# Sequence changes in a minibinder against a Eubacteriales methyltransferase

The target is a methyltransferase from Eubacteriales.

Target sequence (possibly a single domain): MIMSDKIEIKLYVPTIDAKYDVLIPKNKRIYVVIDLLVRAINEFSGGYYKPKDLPNLYDKNSAKQIDYNLKVMESTIKNGTELILL

Starting minibinder: MKLIIAYPESGNSVLDVIDIEEMSPEKLDEYVDKLNSKEFKEEYKKKAKLYGYDDDYDDDDNDEYLFIYNFDTDKTWNGEEGQKEFKEELEKL

In silico complex, binder last:
Amino acid sequence: MIMSDKIEIKLYVPTIDAKYDVLIPKNKRIYVVIDLLVRAINEFSGGYYKPKDLPNLYDKNSAKQIDYNLKVMESTIKNGTELILL
Amino acid sequence: MKLIIAYPESGNSVLDVIDIEEMSPEKLDEYVDKLNSKEFKEEYKKKAKLYGYDDDYDDDDNDEYLFIYNFDTDKTWNGEEGQKEFKEELEKL
């Protein structure tokens, strides 16, 4: 099976010390993806994760922020990329 | 060692991303003290309200403590106890 429209990433959310393997759409901009992640994590955490402002994504290895105006497929994100949501 | 420093109530309240190789432990300790100061926190809240940032904040003490995250180890230091531990670790450097 080929998952041509999604990328699997490893997400760590330090404020709640939670790790997730998640699928994110390639053809959406990073700021859309961040909103989707916040909503999903809020649901997964039973409402515990409720950031007041939209967080940022960081590449765990480089510590660089992912430009939120890029589409996922235009960014450095690949299958297995480790990301920090903070 | 690379660190994120943020206020704990918001994921997008990141104050700085620091490489300790570019800042001495002494300077980092002083910088953390500055970010924890009442003066700096009050100025930050004024700017956040002025620019239309999320102003649902009450003057809750939790909003005024730092959250520090280490990219290399996933270790975090949160709140007053975390800051004490963080400073103790800086003294060993």
């Amino acid at each position: 099976m080929i998952m041509s429209d999604k990328i699997e990433i490893k997400l760590y959310v330090p404020t709640i010390d939670a790790k997730y393997d998640v699928l994110i759409p390639k053809n959406k901009r990073i700021y859309v993806v961040i909103d989707l992640l916040v909503r999903a994590i809020n649901e997964f955490s039973g409402g515990y994760y409720k950031p007041k402002d939209l967080p940022n994504l960081y590449d765990k290895n480089s510590a660089k922020q992912i430009d939120y105006n890029l589409k996922v497929m235009e960014s450095t994100i690949k299958n297995g990329t480790e990301l920090i949501l903070l | 060692m690379k660190l994120i420093i943020a206020y704990p109530e918001s994921g997008n309240s990141v104050l700085d991303v620091i490489d300790i190789e570019e800042m001495s432990p002494e300077k980092l300790d002083e910088y953390v003290d500055k970010l924890n100061s009442k003066e700096f926190k009050e100025e930050y809240k004024k700017k956040a309200k002025l620019y239309g940032y999320d102003d649902d904040y009450d003057d809750d003490d939790n909003d005024e403590y730092l959250f520090i995250y280490n990219f290399d180890t996933d270790k975090t230091w949160n709140g007053e106890e975390g800051q004490k531990e963080f400073k103790e670790e800086l003294e060993k450097l």

All structures and binding changes here come from computation rather than measurement.

## 1. F67W

Q: True or false: compared with the starting design, F67W changes predicted binding very little.

A: False; predicted binding deteriorates. The binder's Phe67, on strand 4, rests against target Pro14, Thr15 and Leu86. Tryptophan meets the same residues, so its larger ring finds no new partner. The extra bulk may fit less well, though the contacts alone do not explain the loss. The starting design remains the incumbent, the best design so far.

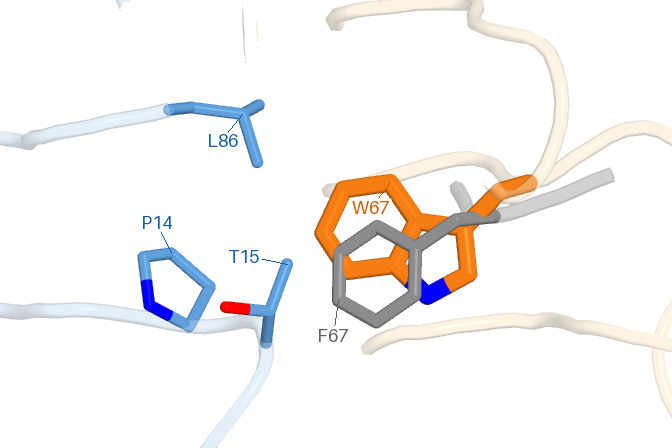
F67W beside target Pro14, Thr15 and Leu86, with the old side chain gray, the new one orange and target residues blue. Dashes in these pictures mark polar contacts in a single prediction; the text counts only contacts that most of the models share.

## 2. F71Y

Q: How would you describe the impact of F71Y on modelled binding?

A: Strongly negative, most likely. The binder's loop residue Phe71 lies against target Tyr58, Lys60, Ala63 and Ile84, and its backbone hydrogen-bonds to Lys60. The mutant cannot be placed reliably on the target. Tyrosine adds only a hydroxyl, which suggests that this site lacks the room or a partner for that polar group.

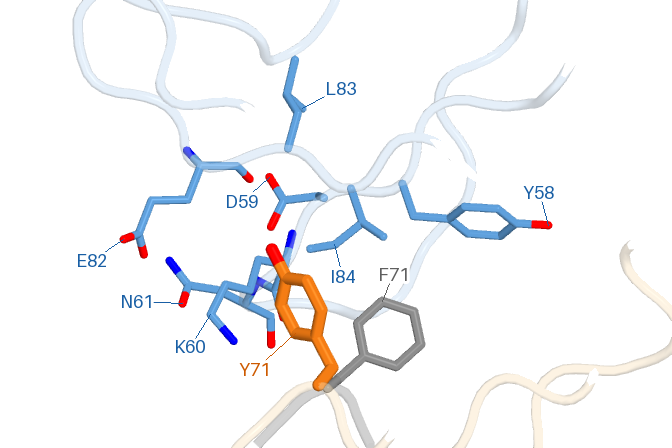
F71Y overlaid on the earlier pose, near target Tyr58, Lys60 and Ile84.

## 3. K2A

Q: Should the K2A mutant be considered a downgrade from the incumbent?

A: Yes, a large predicted downgrade. Lys2, in a loop at the binder's N-terminus, touches target Ala63, whereas the alanine mutant has no dependable bound arrangement. Lysine's long hydrocarbon stem may supply a reach that a methyl group cannot.

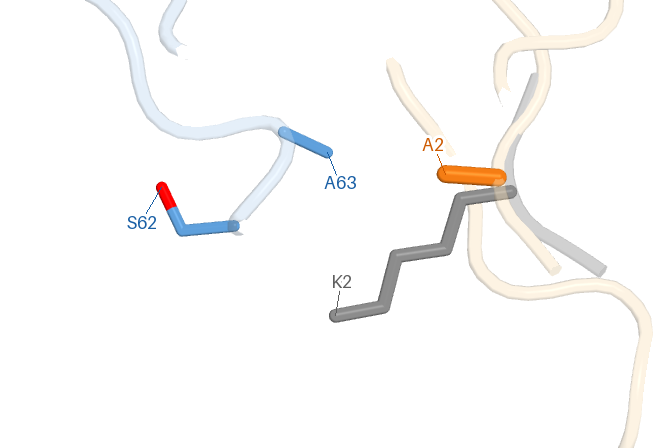
K2A beside target Ser62 and Ala63.

## 4. I4V+N12K

Q: True or false: I4V+N12K leaves predicted binding close to the incumbent's.

A: False; binding is expected to weaken. The binder's Ile4, on strand 1, contacts target Tyr58 and Leu86. Its loop residue Asn12 lies along target Asp53, Leu54 and Pro55, hydrogen-bonding to the Leu54 backbone. The mutant's placement is uncertain. Valine's shorter reach or the loss of asparagine's amide could be responsible, but their effects cannot be separated.

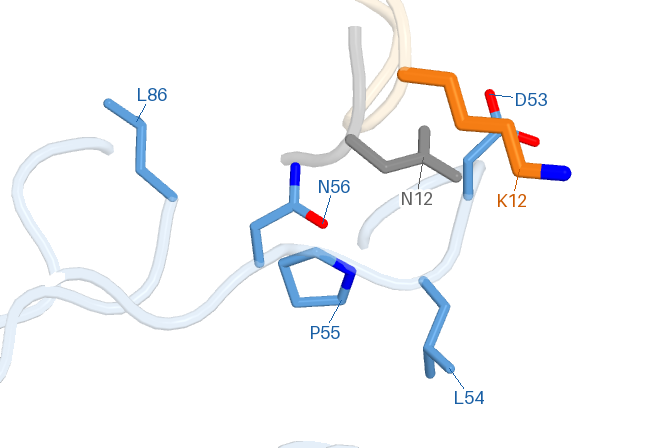
N12K with target Asp53, Leu54, Pro55, Asn56 and Leu86.

## 5. I4L

Q: What impact does I4L have on computed binding?

A: A negative one, most likely. Leucine at binder position 4 touches target Tyr58 and Leu86 just as isoleucine does, so the contacts offer no explanation. The two side chains have the same size but branch differently, and leucine's shape may suit this strand less well.

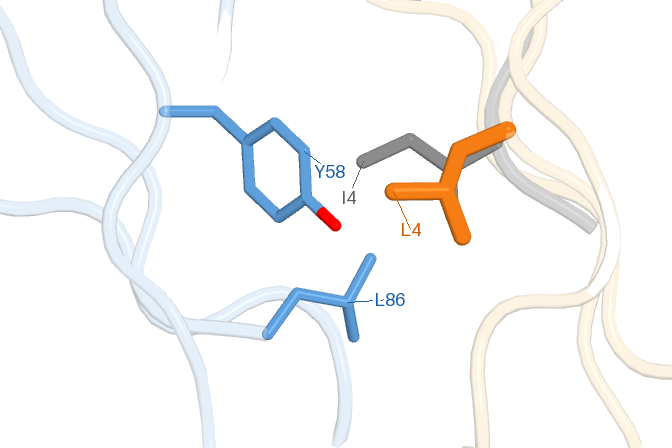
I4L beside target Tyr58 and Leu86.

## 6. I4S+S10N

Q: We would like to know whether I4S+S10N is a downgrade from the incumbent.

A: No, it is a predicted upgrade, and both substitutions carry forward. Binder position 4 gives up its packing against target Tyr58 and Leu86, with serine only grazing Leu86. In a binder loop, Ser10's hydrogen bond to target Asp53 gives way to Asn10's faint contact with Lys50, Pro51 and Lys52. Elsewhere, binder Lys2 gains target Ser62, while binder Phe67 loses Leu86. These mostly lighter contacts do not explain the gain, and neither substitution can take the credit alone.

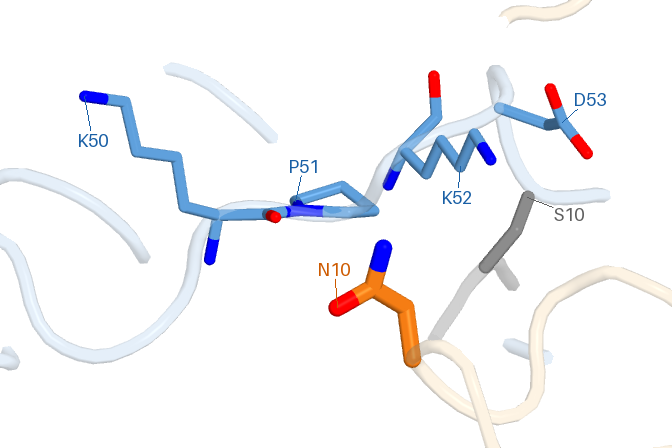
S10N with target Lys50, Pro51, Lys52 and Asp53.

## 7. K2A

Q: True or false: in the new incumbent, K2A changes predicted binding very little.

A: False; predicted binding deteriorates sharply. The binder's Lys2 now lies against target Ser62 and Ala63, while alanine only brushes Ala63. Binder Val14 picks up target Leu86, and binder Asn12 loses Asp53. A large loss in both backgrounds suggests that lysine's length, its charge or both matter here.

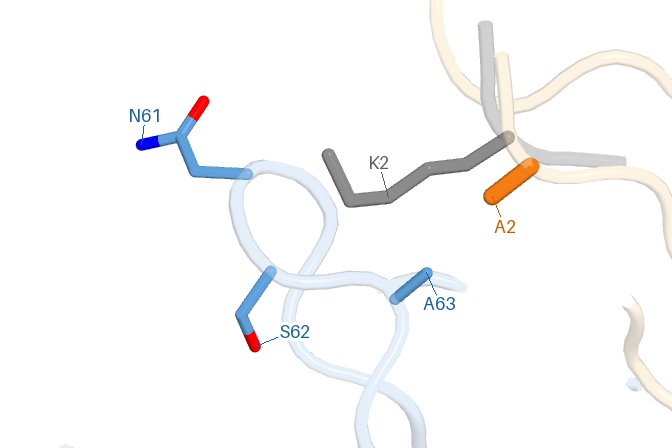
K2A with target Asn61, Ser62 and Ala63.

## 8. D74I

Q: How would you describe the effect of D74I on modelled binding?

A: Very negative, most likely. The binder's Asp74, on strand 5, sits against target Tyr12 and forms salt bridges with Lys19 and Lys60. The mutant yields no trustworthy complex. Isoleucine cannot pair with those positive charges, and any hydrophobic contact it offers the tyrosine is probably poor compensation.

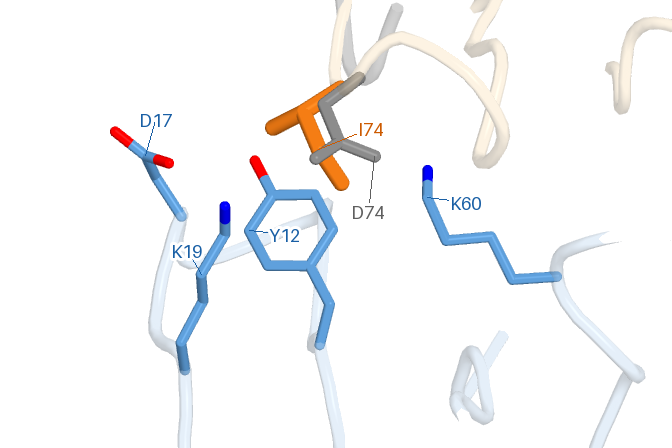
D74I overlaid on the earlier pose, with target Tyr12, Asp17, Lys19 and Lys60.

## 9. D19V

Q: Does D19V count as a downgrade from the incumbent?

A: No, it is a computed upgrade and is kept. Asp19, on binder strand 3, has no lasting contact with the target, whereas valine settles against target Tyr58. A nonpolar, strand-favoring side chain plausibly suits that aromatic ring better than a carboxylate does.

Other contacts shift and may contribute. Binder Glu9 now touches target Lys52 and hydrogen-bonds to its backbone, and binder Gly11 forms a backbone-to-backbone hydrogen bond with target Lys50. Binder Asn12 loses contact with target Asp53 and Pro55.

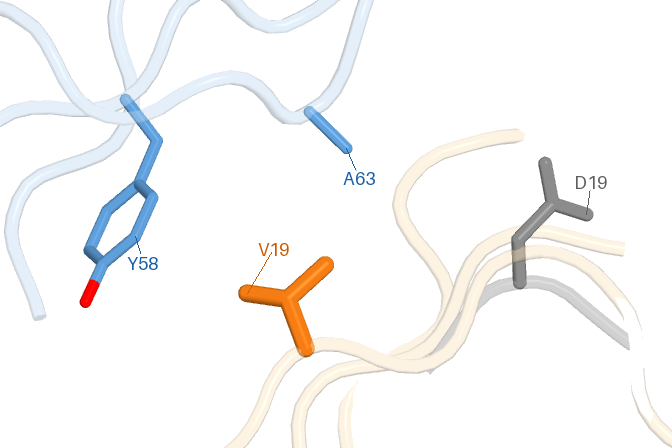
D19V near target Tyr58 and Ala63, with the old binder overlaid on the new pose.

## 10. T76E

Q: True or false: relative to the incumbent, T76E makes little difference to predicted binding.

A: False; binding is expected to be much weaker. Thr76, on binder strand 5, only skims target Pro14, yet the glutamate mutant cannot be positioned with confidence. Its added negative charge might be repelled by nearby target Asp17, but the light original contact does not explain so large a loss.

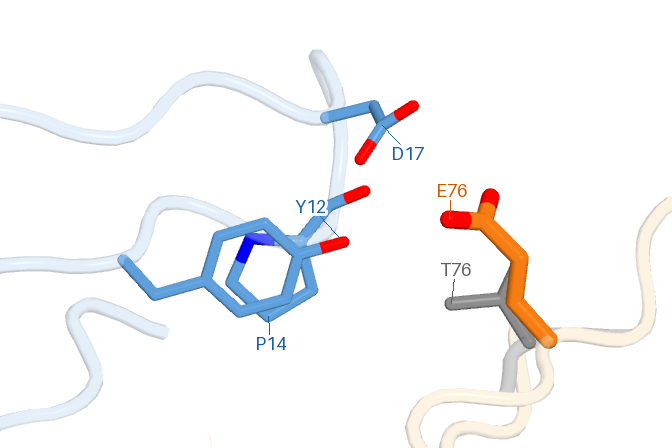
T76E overlaid on the earlier pose, with target Tyr12, Pro14 and Asp17.

## 11. N10Y+D74Q

Q: What is the impact of N10Y+D74Q on computed binding?

A: Heavily negative, most likely. The binder's Asn10 has no steady target partner in the incumbent, while its Asp74 contacts target Tyr12 and pairs with Lys19 and Lys60. The mutant's bound geometry is unclear. Glutamine is polar but uncharged, so lost salt bridges are a reasonable explanation, consistent with D74I. The bulky tyrosine in the loop could also contribute.

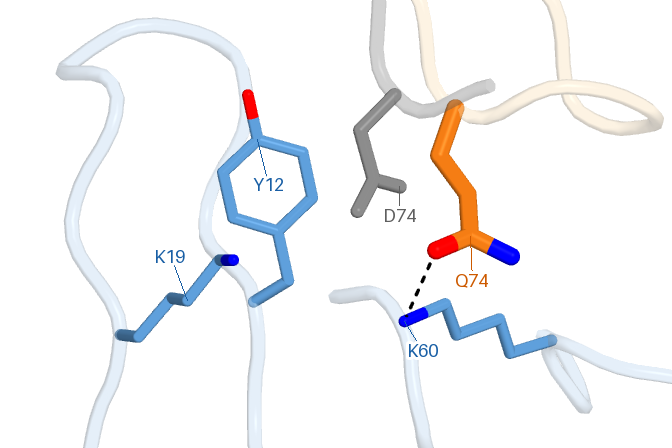
D74Q with target Tyr12, Lys19 and Lys60.

## 12. Y69Q

Q: Should we regard Y69Q as a downgrade from the incumbent?

A: Yes, a severe one in the prediction. Tyr69, on binder strand 4, nestles against target Tyr12, Pro14 and Ile84. With glutamine, no convincing complex emerges. A flexible polar side chain probably cannot cover this largely nonpolar patch as a broad aromatic ring does.

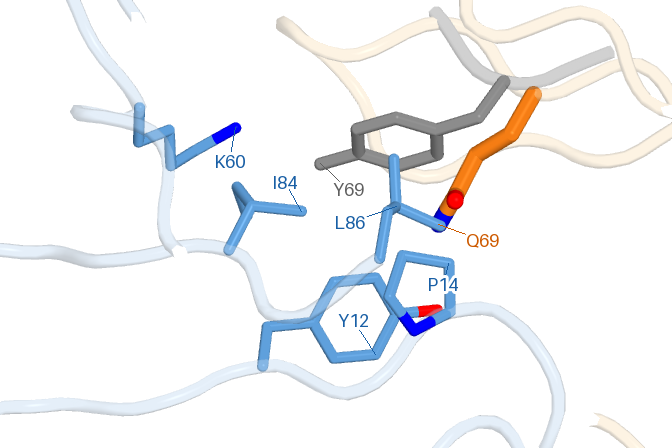
Y69Q overlaid on the earlier pose, near target Tyr12, Pro14 and Ile84.

## 13. N12G+V17S

Q: True or false: compared with the incumbent, N12G+V17S hardly changes modelled binding.

A: False; modelled binding falls steeply. By now the binder's Asn12 rests against target Tyr48 and hydrogen-bonds to both its side chain and its backbone. Glycine loses these contacts and keeps only a backbone hydrogen bond to target Thr15. The binder's loop residue Val17 presses on target Leu86, whereas serine just grazes Tyr58 and Leu86. Binder Tyr69 gains contact with Leu86, apparently too little to compensate. Both substitutions thin the interface, so either may drive the loss.

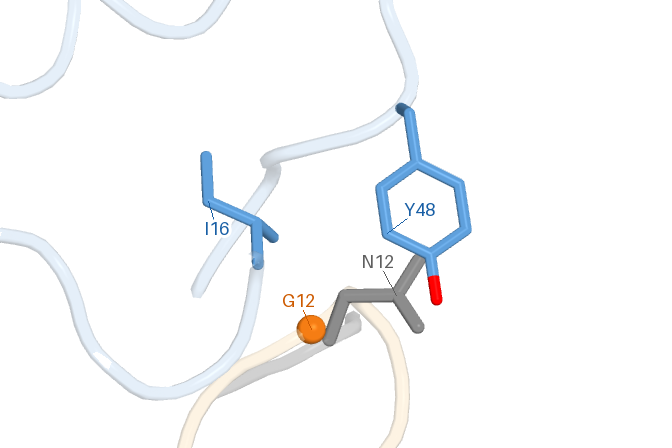
N12G beside target Ile16 and Tyr48.

## 14. E9V

Q: How would you describe the impact of E9V on predicted binding?

A: Positive, most likely, and this mutant becomes the incumbent. Glu9, on binder strand 1, touches target Lys52 and hydrogen-bonds to its backbone, while valine makes no persistent target contact. Elsewhere, binder Asn12 gains target Ile16 but loses a hydrogen bond to Tyr48, binder Val17 gains Tyr58, and binder Tyr51 gains target Asp53. The benefit therefore seems indirect: valine may steady the strand and help other residues settle against the target.

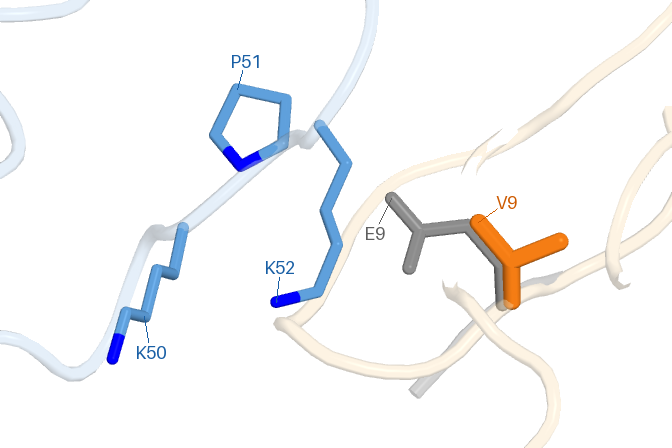
E9V with target Lys50, Pro51 and Lys52.

## 15. K87L

Q: We would like to know whether K87L should be considered a downgrade from the incumbent.

A: Yes, a predicted downgrade. Position 87 is on binder helix 4, where neither lysine nor leucine steadily contacts the target. Binder Tyr53 loses its contact with target Pro51, which may reflect an indirect shift, though the link to the substitution is unexplained.

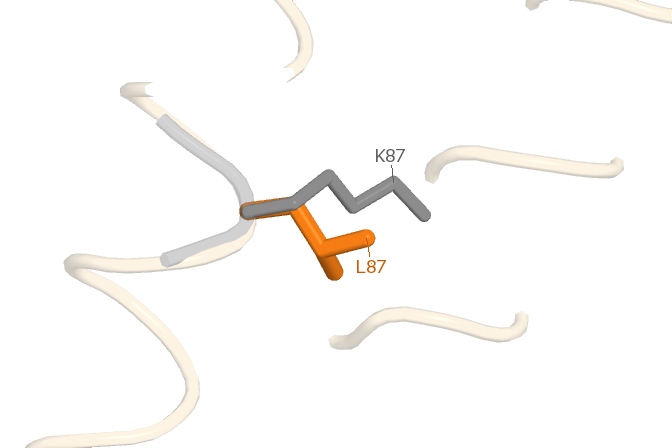
K87L, with no target residue close enough to be drawn.

## 16. S13T

Q: True or false: S13T leaves computed binding much as it is in the incumbent.

A: False; computed binding deteriorates greatly. Ser13, on binder strand 2, sits against target Pro51, and the threonine mutant finds no reliable placement. Threonine keeps the hydroxyl but adds a methyl group, suggesting that this spot is too tight for a branched side chain.

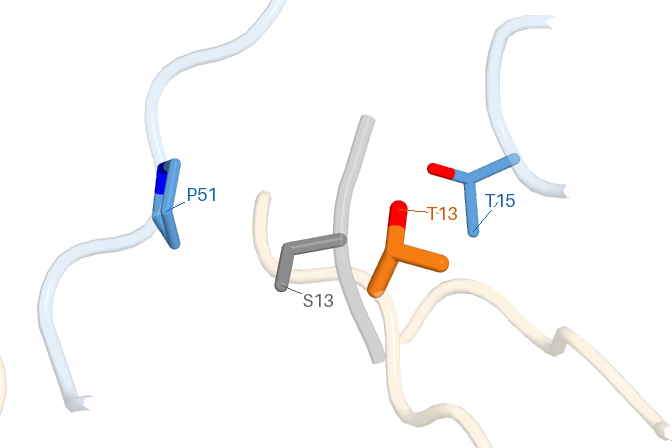
S13T overlaid on the earlier pose, with target Thr15 and Pro51.

## The best design and what the target wants

The best design carries I4S+E9V+S10N+D19V. It is predicted to bind far better than the starting design, and its interface is modelled with confidence.

Final sequence: MKLSIAYPVNGNSVLDVIVIEEMSPEKLDEYVDKLNSKEFKEEYKKKAKLYGYDDDYDDDDNDEYLFIYNFDTDKTWNGEEGQKEFKEELEKL

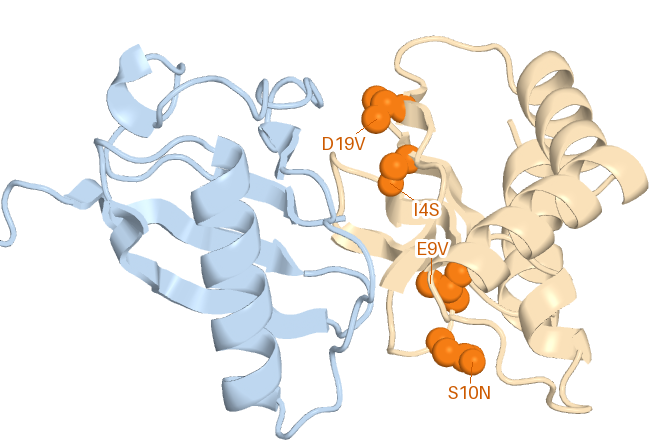
The final complex, with the target pale blue, the binder pale orange and side chains that differ from the start as orange spheres.

The predictions favor an aromatic core on the binder: Phe67 against target Pro14 and Thr15, Tyr69 against target Tyr12, Pro14 and Ile84, and Phe71 against target Tyr58, Lys60, Ala63 and Ile84. Alongside it, they favor a negative charge at binder position 74 for target Lys19 and Lys60, and the long Lys2 for target Ser62 and Ala63.

Compact side chains carry much of the remaining modelled interface. The binder's Val14, Val17 and Val19 cover target Tyr58 and Leu86, its small Ser13 fits against target Pro51, and its Asn12 hydrogen-bonds to target Thr15 and Tyr48. Binder Gly11, Tyr51 and Tyr53 engage the target loop from Lys50 to Asp53, although no mutant tests them. Valine is preferred to glutamate at binder position 9, and Ser4 and Asn10 are supported only as a pair.

The predictions argue against enlarging the binder's Phe67, Phe71 or Ser13, shortening Lys2, replacing the ring of Tyr69, neutralizing Asp74, or trimming Asn12 and Val17 together. They also disfavor glutamate at position 76 and leucine at position 4 or 87.